The binder covered a largely helical surface of an actinomycete chorismate mutase, where a strip of nonpolar side chains ran between arginines and ended at a loop.

Target sequence: MNATVDGDRPQAEQTSPEQAAATIDDFRGEIDHLDAEILRLIKRRAEISRQIGQARMAAGGPRIVYNREMDVLARYRELGPEGRELAMILLRLGRGRLGH

Starting minibinder, 79 residues: SAANRRLVASLRRDLRTMRRIVRRLERAESEDERDELEDEFQDVILYFWWTYLDVDPSDKPYFRRQGRRLVRLFDRAVA

The predicted pose of the binder on its target:
């Protein structure tokens, strides 16, 4: 190898500070969009879950539908340990913990 | 295995906790106490199922049956 020692580093030209900054800005824009979508979806999920719970209770049904909750937990296993915590948070939000 | 034994111990502990919560719900007189116990049960049953997903298949039938039984007891206690 003994490629050129000092003057030219092809890697540096491919990852110039200006190119890296532009790439980061593009990804941050996409992340900002994704975060907005995730938040919106979480709120909608929580609202629907509360409505389902209210309807179930009004019909005299059980407070807990364990088959449904277990199915949700299993779905989030794909994300590993963090998925476990995320699923717990989503299920709690759907319960309307502070006000039902 | 040592890992599975820890999961089984956790499941047994959760069952004991849930049984205790149901007994307290049956005796609870205030709405605030009932709300707290209901929230606690709902958290514990989720932790229980989460652990259940990872326990050895040979242990699953027993714990599935026990967990489902406790959910039924809870539903009766809060009805």
């Amino acid at each position: 190898m003994n490629a050129t020692v000092d003057g030219d580093r092809p890697q540096a030209e491919q990852t110039s500070p200006e190119q890296a900054a532009a790439t980061i800005d593009d990804f941050r824009g996409e992340i900002d969009h994704l975060d907005a979508e995730i938040l919106r979806l979480i709120k909608r999920r929580a609202e629907i879950s509360r409505q389902i719970g209210q309807a179930r209770m009004a019909a005299g049904g059980p407070r807990i539908v364990y088959n449904r909750e277990m199915d949700v937990l299993a779905r989030y296993r794909e994300l590993g340990p963090e998925g476990r915590e995320l699923a717990m948070i989503l299920l709690r939000l759907g319960r309307g913990r502070l006000g039902h | 295995s040592a890992a599975n034994r820890r999961l089984v111990a956790s499941l047994r502990r959760d069952l004991r906790t849930m049984r205790r919560i149901v007994r307290r719900l049956e005796r609870a007189e205030s709405e605030d106490e009932r709300d707290e116990l209901e929230d606690e049960f709902q958290d514990v049953i989720l932790y229980f199922w989460w652990t259940y997903l990872d326990v050895d298949p040979s242990d699953k039938p027993y714990f599935r049956r026990q967990g489902r039984r406790l959910v039924r007891l809870f539903d009766r206690a809060v009805a």

The binder's second helix lay along the target's Tyr66, Met70, Leu73 and Met88, bordered by Arg77, Arg84, Arg92 and Arg95. Its second and third helices both met the target's loop of Pro62, Arg63 and Ile64. All structures and outcomes here were computed, not measured. Each candidate carried one or more swaps on the template, the best design up to that point.

## Candidate 1: E38M, F41S, D54Y

In the starting binder, Glu38 formed a salt bridge with the target's Arg63, Phe41 rested against its Ile64, and Asp54 paired with its Arg77 and Arg84. The short version for these swaps: binding was predicted to be worse, so the template stayed. The candidate could not be placed reliably on the target. Losing salt bridges and an aromatic contact together may have been responsible, but no swap could be singled out.

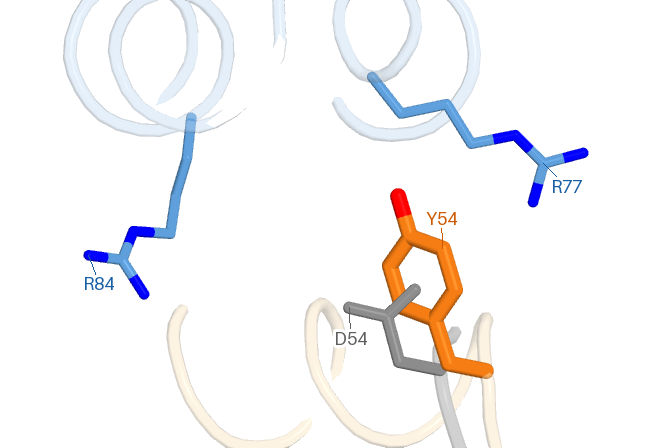
D54Y beside target Arg77 and Arg84, with the old side chain gray, the new one orange and target residues blue. Throughout, dashed lines are the polar contacts of just the one model drawn; some don't hold up in repeat predictions, and the text doesn't count them.

## Candidate 2: W49I

Binder Trp49 lay against the target's Tyr66 and Met70. In the W49I variant, the predicted interaction was greatly strengthened, and it became the template. Ile49 kept both partners and added target Leu73. Nearby, binder Ile45, Leu46 and Tyr47 gained contacts with target Tyr66, Leu73 and Arg84, respectively. A compact, branched side chain probably let the whole helix settle better than the broad indole ring had.

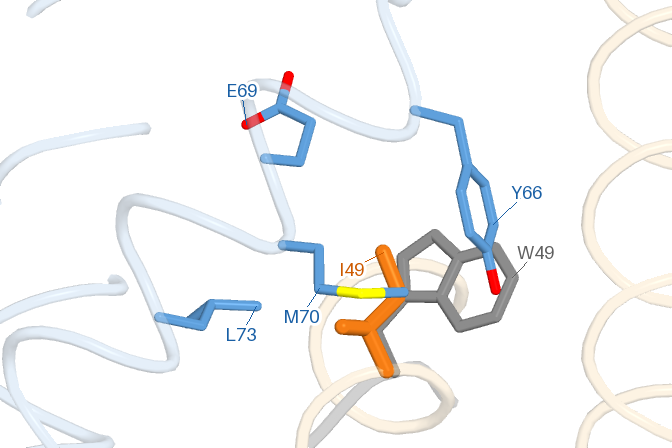
W49I among target Tyr66, Glu69, Met70 and Leu73.

## Candidate 3: W50H, Y52F, D54R

Binder Trp50 touched the target's Leu73, Tyr76, Arg77, Gly83 and Arg84, while Tyr52 met target Met70 and Asp54 paired with target Arg77. Predicted binding after these swaps was much weaker, and they were dropped. No dependable bound arrangement emerged. Shrinking a well-surrounded ring and placing a positive charge beside arginines were both plausible causes.

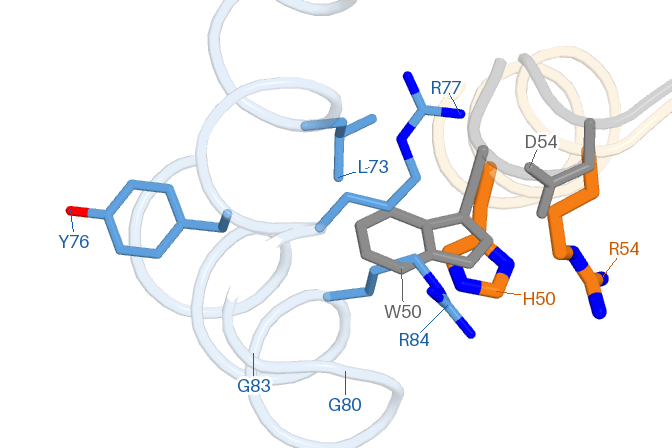
W50H and D54R with target Leu73, Tyr76, Arg77 and Arg84.

## Candidate 4: W50H

This candidate changed only binder Trp50, which spanned the target from Leu73 to Arg84. Under W50H, computed affinity went down sharply, and the template was kept. His50 touched only target Arg84 and Met88, and binder Leu46, Tyr47 and Leu53 each lost a contact. New polar links to target Arg77 and Arg84 did not compensate. The smaller, more polar ring apparently could not fill the tryptophan's space, a loss that could also explain candidate 3.

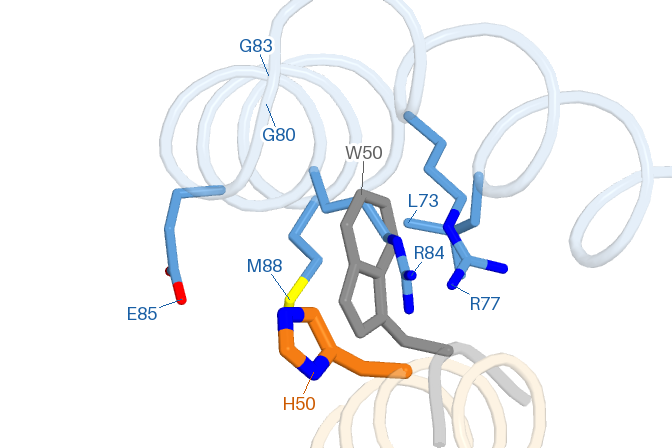
W50H with target Leu73, Arg77, Arg84 and Met88.

## Candidate 5: L53V

Binder Leu53 reached the target's Met70, Leu73, Ala74 and Arg77. Carrying L53V, the binder was predicted to bind worse than the template, so leucine stayed. Val53 retained only target Arg77. Valine is also nonpolar but shorter, which suggested that this position needed reach.

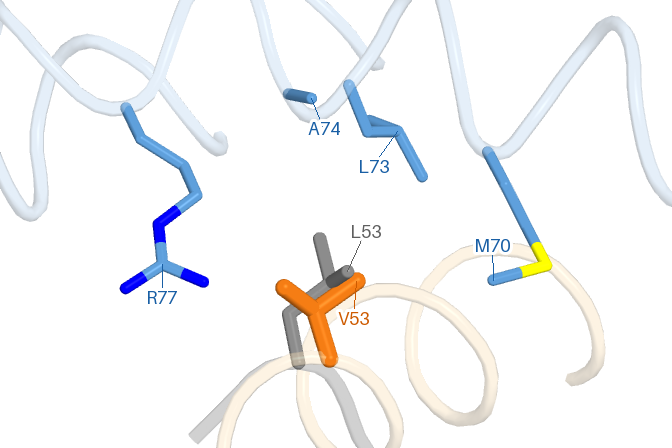
L53V facing target Met70, Leu73, Ala74 and Arg77.

## Candidate 6: D75N

Asp75, on the binder's third helix, touched target Pro62 and hydrogen-bonded to the backbone of target Arg63. In short, D75N was predicted to improve binding, and it entered the template. Asn75 kept those contacts and added a hydrogen bond to the backbone of target Ile64, while binder Gln42 gained a backbone hydrogen bond with target Arg95. An amide can donate as well as accept hydrogen bonds, which probably suited the loop's backbone better than a carboxylate did.

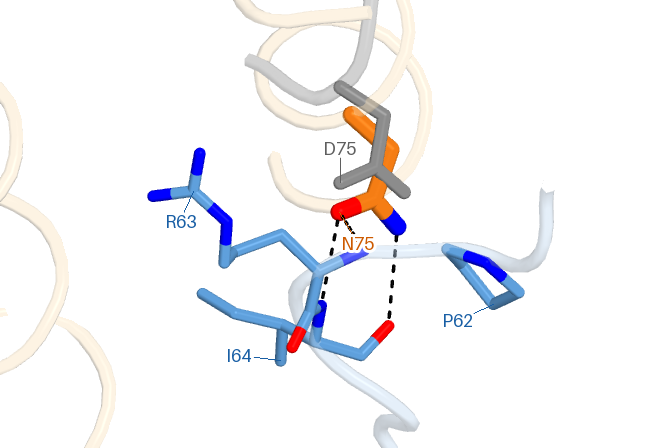
D75N beside target Pro62, Arg63 and Ile64.

## Candidate 7: E38K

Binder Glu38 made a salt bridge with target Arg63. In the E38K variant, the modelled interaction was weakened, and the swap was discarded. Lys38 sat close to the same arginine, so an attraction had presumably become a repulsion.

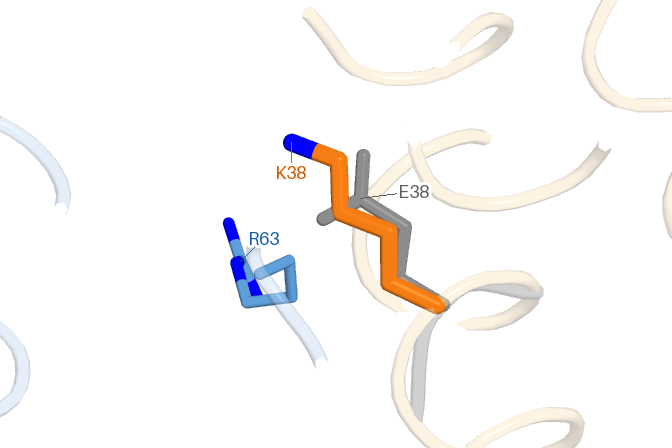
E38K next to target Arg63.

## Candidate 8: L46V

Binder Leu46 sat among the target's Glu69, Leu73, Met88 and Leu91. Expected binding after L46V was about the same, leaving the template unchanged. Val46 held target Leu73 and Met88 but lost Glu69 and Leu91. Leucine's extra reach seemed to contribute little here, perhaps because part of it met a charged residue.

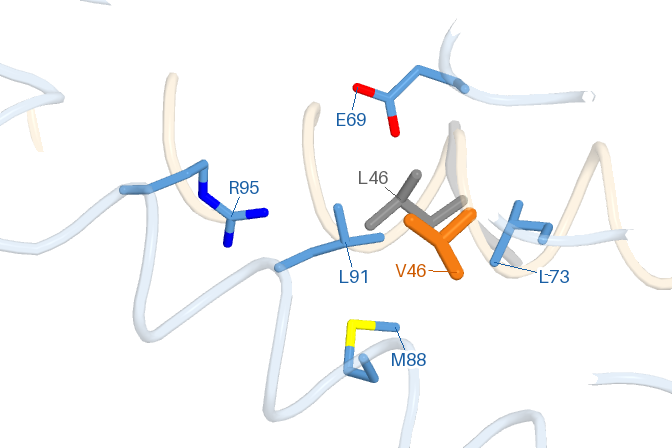
L46V among target Glu69, Leu73, Met88 and Leu91.

## Candidate 9: Y47R, D54A, R68K

Binder Tyr47 leaned on target Arg84 and Met88 and hydrogen-bonded to Arg92. Binder Asp54 paired with target Arg77, and binder Arg68 met target Tyr66 and Asn67. Under these swaps, predicted affinity held roughly steady, and none was carried forward.

Arg47 touched target Arg84 despite their like charges, Ala54 only grazed target Arg77, and Lys68 preserved the old contacts. Binder Trp50 gained a backbone hydrogen bond to target Arg77. Either these positions were tolerant, or gains and losses cancelled.

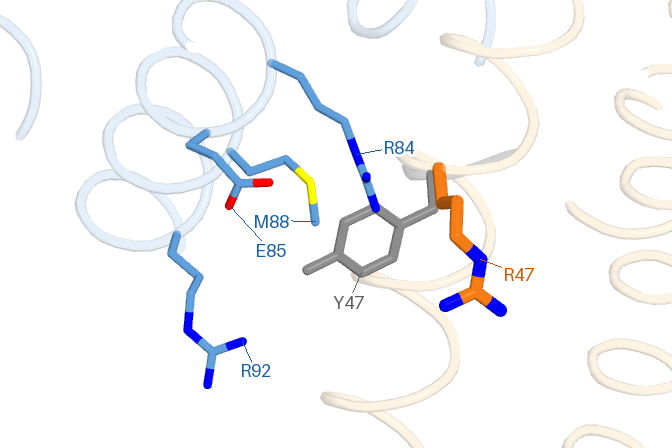
Y47R near target Arg84, Glu85, Met88 and Arg92.

## Candidate 10: I49V

Binder Ile49 nestled against the target's Tyr66, Met70 and Leu73. Carrying I49V, the binder was expected to bind much worse than the template, and isoleucine remained. Val49 touched the same residues, so the contacts did not explain the drop. One carbon fewer may have loosened the fit without changing the neighbours.

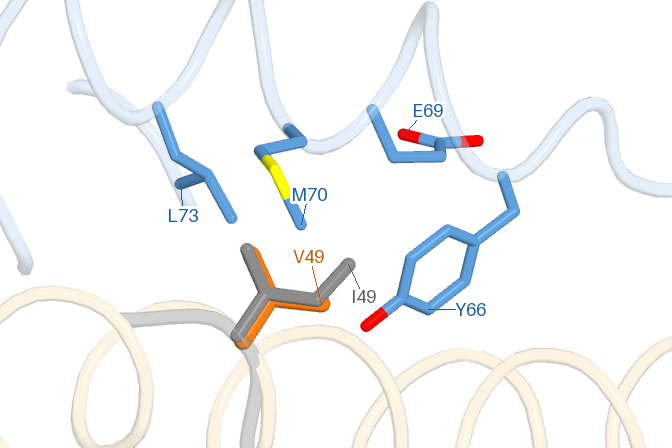
I49V with target Tyr66, Glu69, Met70 and Leu73.

## Candidate 11: F74W

Binder Phe74 covered Arg63 and Ile64 in the target's loop. The prediction for F74W was much worse binding, so the template stood. Trp74 touched only target Ile64, and binder Gln42 lost its own contact with that residue. The larger ring probably disturbed the fit around the loop.

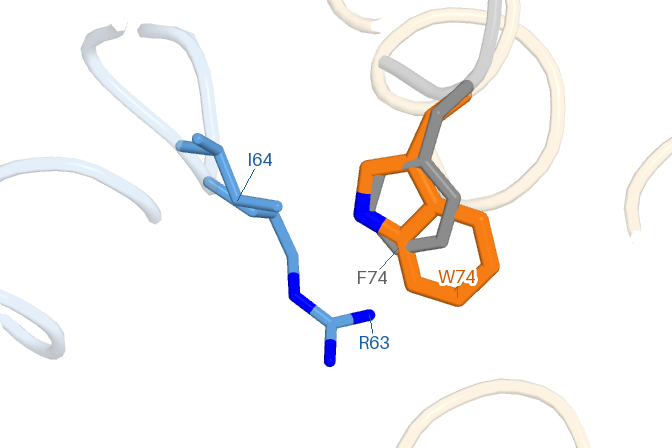
F74W beside target Arg63 and Ile64.

## Candidate 12: Q42Y, I45L, L46H

Binder Gln42 contacted target Ile64 and Arg95, Ile45 touched target Tyr66, and Leu46 lay among target Glu69, Leu73, Met88 and Leu91. In this variant, the computed interaction was strengthened, and all three swaps joined the template.

His46 hydrogen-bonded to target Glu69 while keeping the nonpolar contacts, and Leu45 reached target Ile64 as well as Tyr66. Tyr42 kept both partners, though target Arg95 lost its backbone hydrogen bond there and its salt bridge with binder Asp43. A polar partner for the glutamate and fuller coverage of the loop may both have helped, but their shares could not be separated.

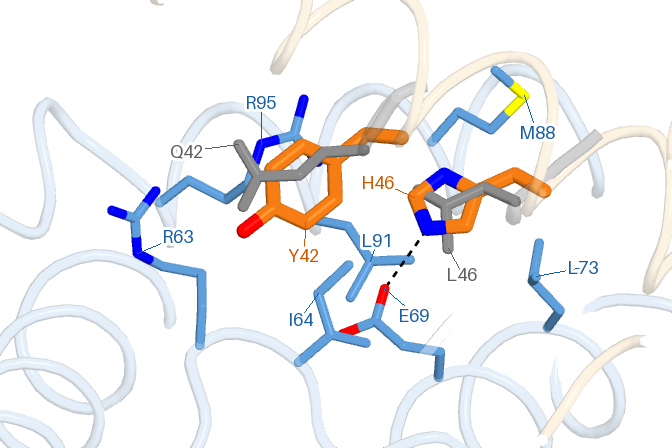
L46H and Q42Y with target Ile64, Glu69, Leu73, Met88, Leu91 and Arg95.

## Candidate 13: Y42K

Binder Tyr42 rested against target Ile64 and Arg95. Modelled binding after Y42K was weaker, and tyrosine was retained. Lys42 touched both residues but brought a positive charge close to the arginine. Binder Asp39 and Asp43 gained salt bridges to target Arg95, yet these apparently did not offset the repulsion or the loss of the ring.

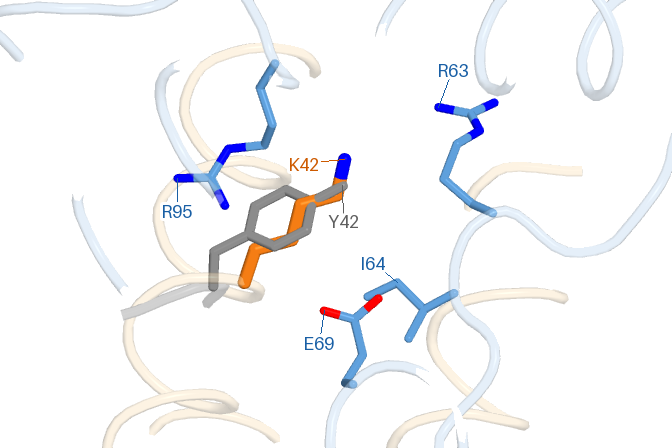
Y42K near target Arg63, Ile64, Glu69 and Arg95.

## Candidate 14: H46R, Y47R, Y52F

Binder His46 hydrogen-bonded to target Glu69 amid nonpolar neighbours, Tyr47 touched target Arg84 and Met88, and Tyr52 met target Met70. Under these swaps, predicted affinity fell steeply, and the template was unchanged.

Arg46 formed a salt bridge with target Glu69 but also approached Arg95. Arg47 lay near target Arg84 without the tyrosine's packing, while Phe52 still met target Met70. Y47R had been tolerated alongside other swaps in candidate 9, so Arg46, or the two added charges together, seemed the likelier cause.

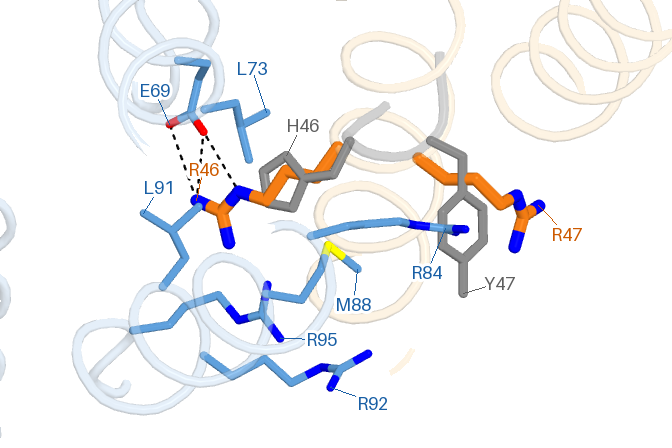
H46R and Y47R with target Glu69, Arg84, Met88, Arg92 and Arg95.

## Candidate 15: E31M, R64Q, R68Y

Binder Glu31 had no lasting contact with the target. Binder Arg64 skimmed target Tyr66 and Asn67, while binder Arg68 touched the former and hydrogen-bonded to the latter. Carrying these swaps, the binder was predicted to bind much like the template, which stayed. Neither Met31 nor Gln64 engaged the target consistently, and Tyr68 preserved the packing and the hydrogen bond, probably explaining the tolerance.

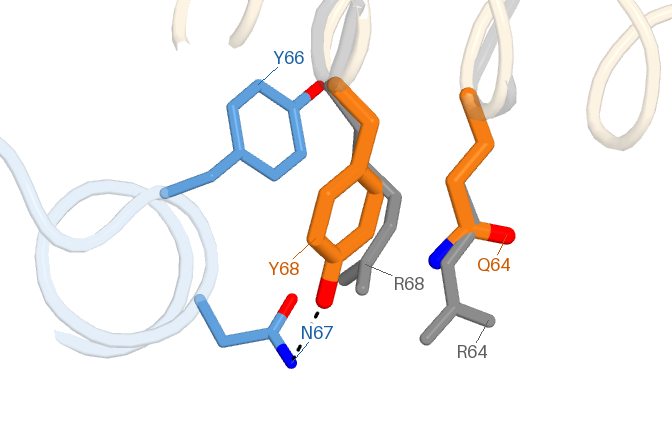
R68Y and R64Q beside target Tyr66 and Asn67.

## Candidate 16: E31Q

Binder Glu31, which lacked a regular partner on the target, was now swapped alone. The short version for E31Q: no real change was predicted, and it was not kept. Gln31 brushed target His100, and binder Asp35 picked up target Arg97. Such peripheral contacts appeared to add little.

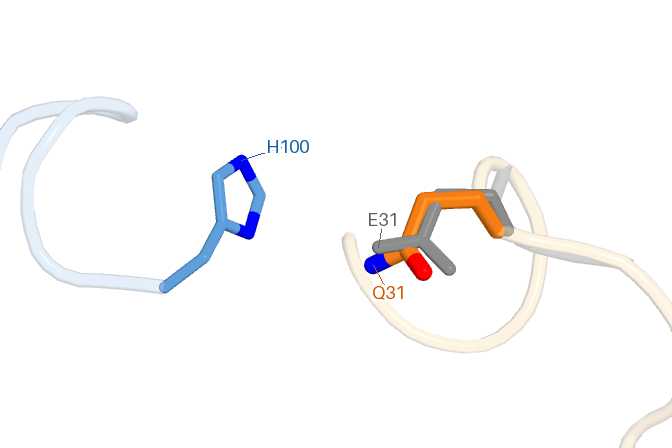
E31Q near target His100.

## Candidate 17: D54S

Binder Asp54 formed a salt bridge with target Arg77. In the D54S variant, the predicted interaction was roughly preserved, and the template remained. Ser54 hydrogen-bonded to the same arginine. Together with the alanine in candidate 9, this suggested that a negative charge was optional here.

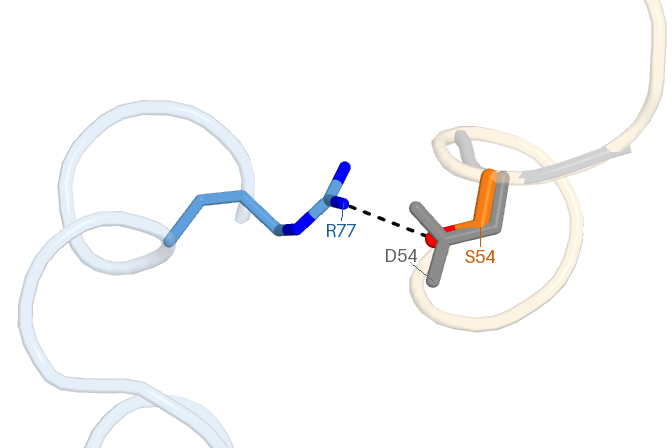
D54S next to target Arg77.

## The final design and what the target wanted

The best design was candidate 12, which carried Q42Y, I45L, L46H, W49I and D75N and was predicted to bind far better than the starting binder.

Final sequence: SAANRRLVASLRRDLRTMRRIVRRLERAESEDERDELEDEFYDVLHYFIWTYLDVDPSDKPYFRRQGRRLVRLFNRAVA

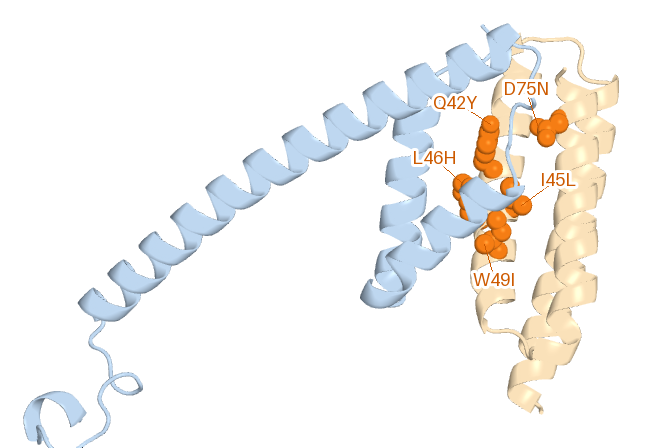
The final complex, with the target pale blue, the binder pale orange and side chains changed from the start as orange spheres.

The predictions favored closely fitted nonpolar side chains on the binder: isoleucine at 49 against target Tyr66, Met70 and Leu73, tryptophan at 50 between target Leu73 and Arg84, leucine at 53 reaching target Met70 and Ala74, and phenylalanine at 74 over the loop. Size mattered in both directions, since smaller residues at 49, 50 and 53 and tryptophan at 49 and 74 were all disfavored.

Around this core, they favored binder Asn75 for hydrogen bonds to the loop's backbone and binder Glu38 opposite target Arg63. Binder Tyr42, Leu45 and His46 were favored as a set, covering target Ile64 and giving target Glu69 a polar partner. Binder positions 31, 64 and 68 tolerated the swaps tried, and 54 accepted a small neutral residue.

The predictions generally went against positive charge facing the target's arginines, most clearly at binder positions 38 and 42, and possibly at 46 and 47 together.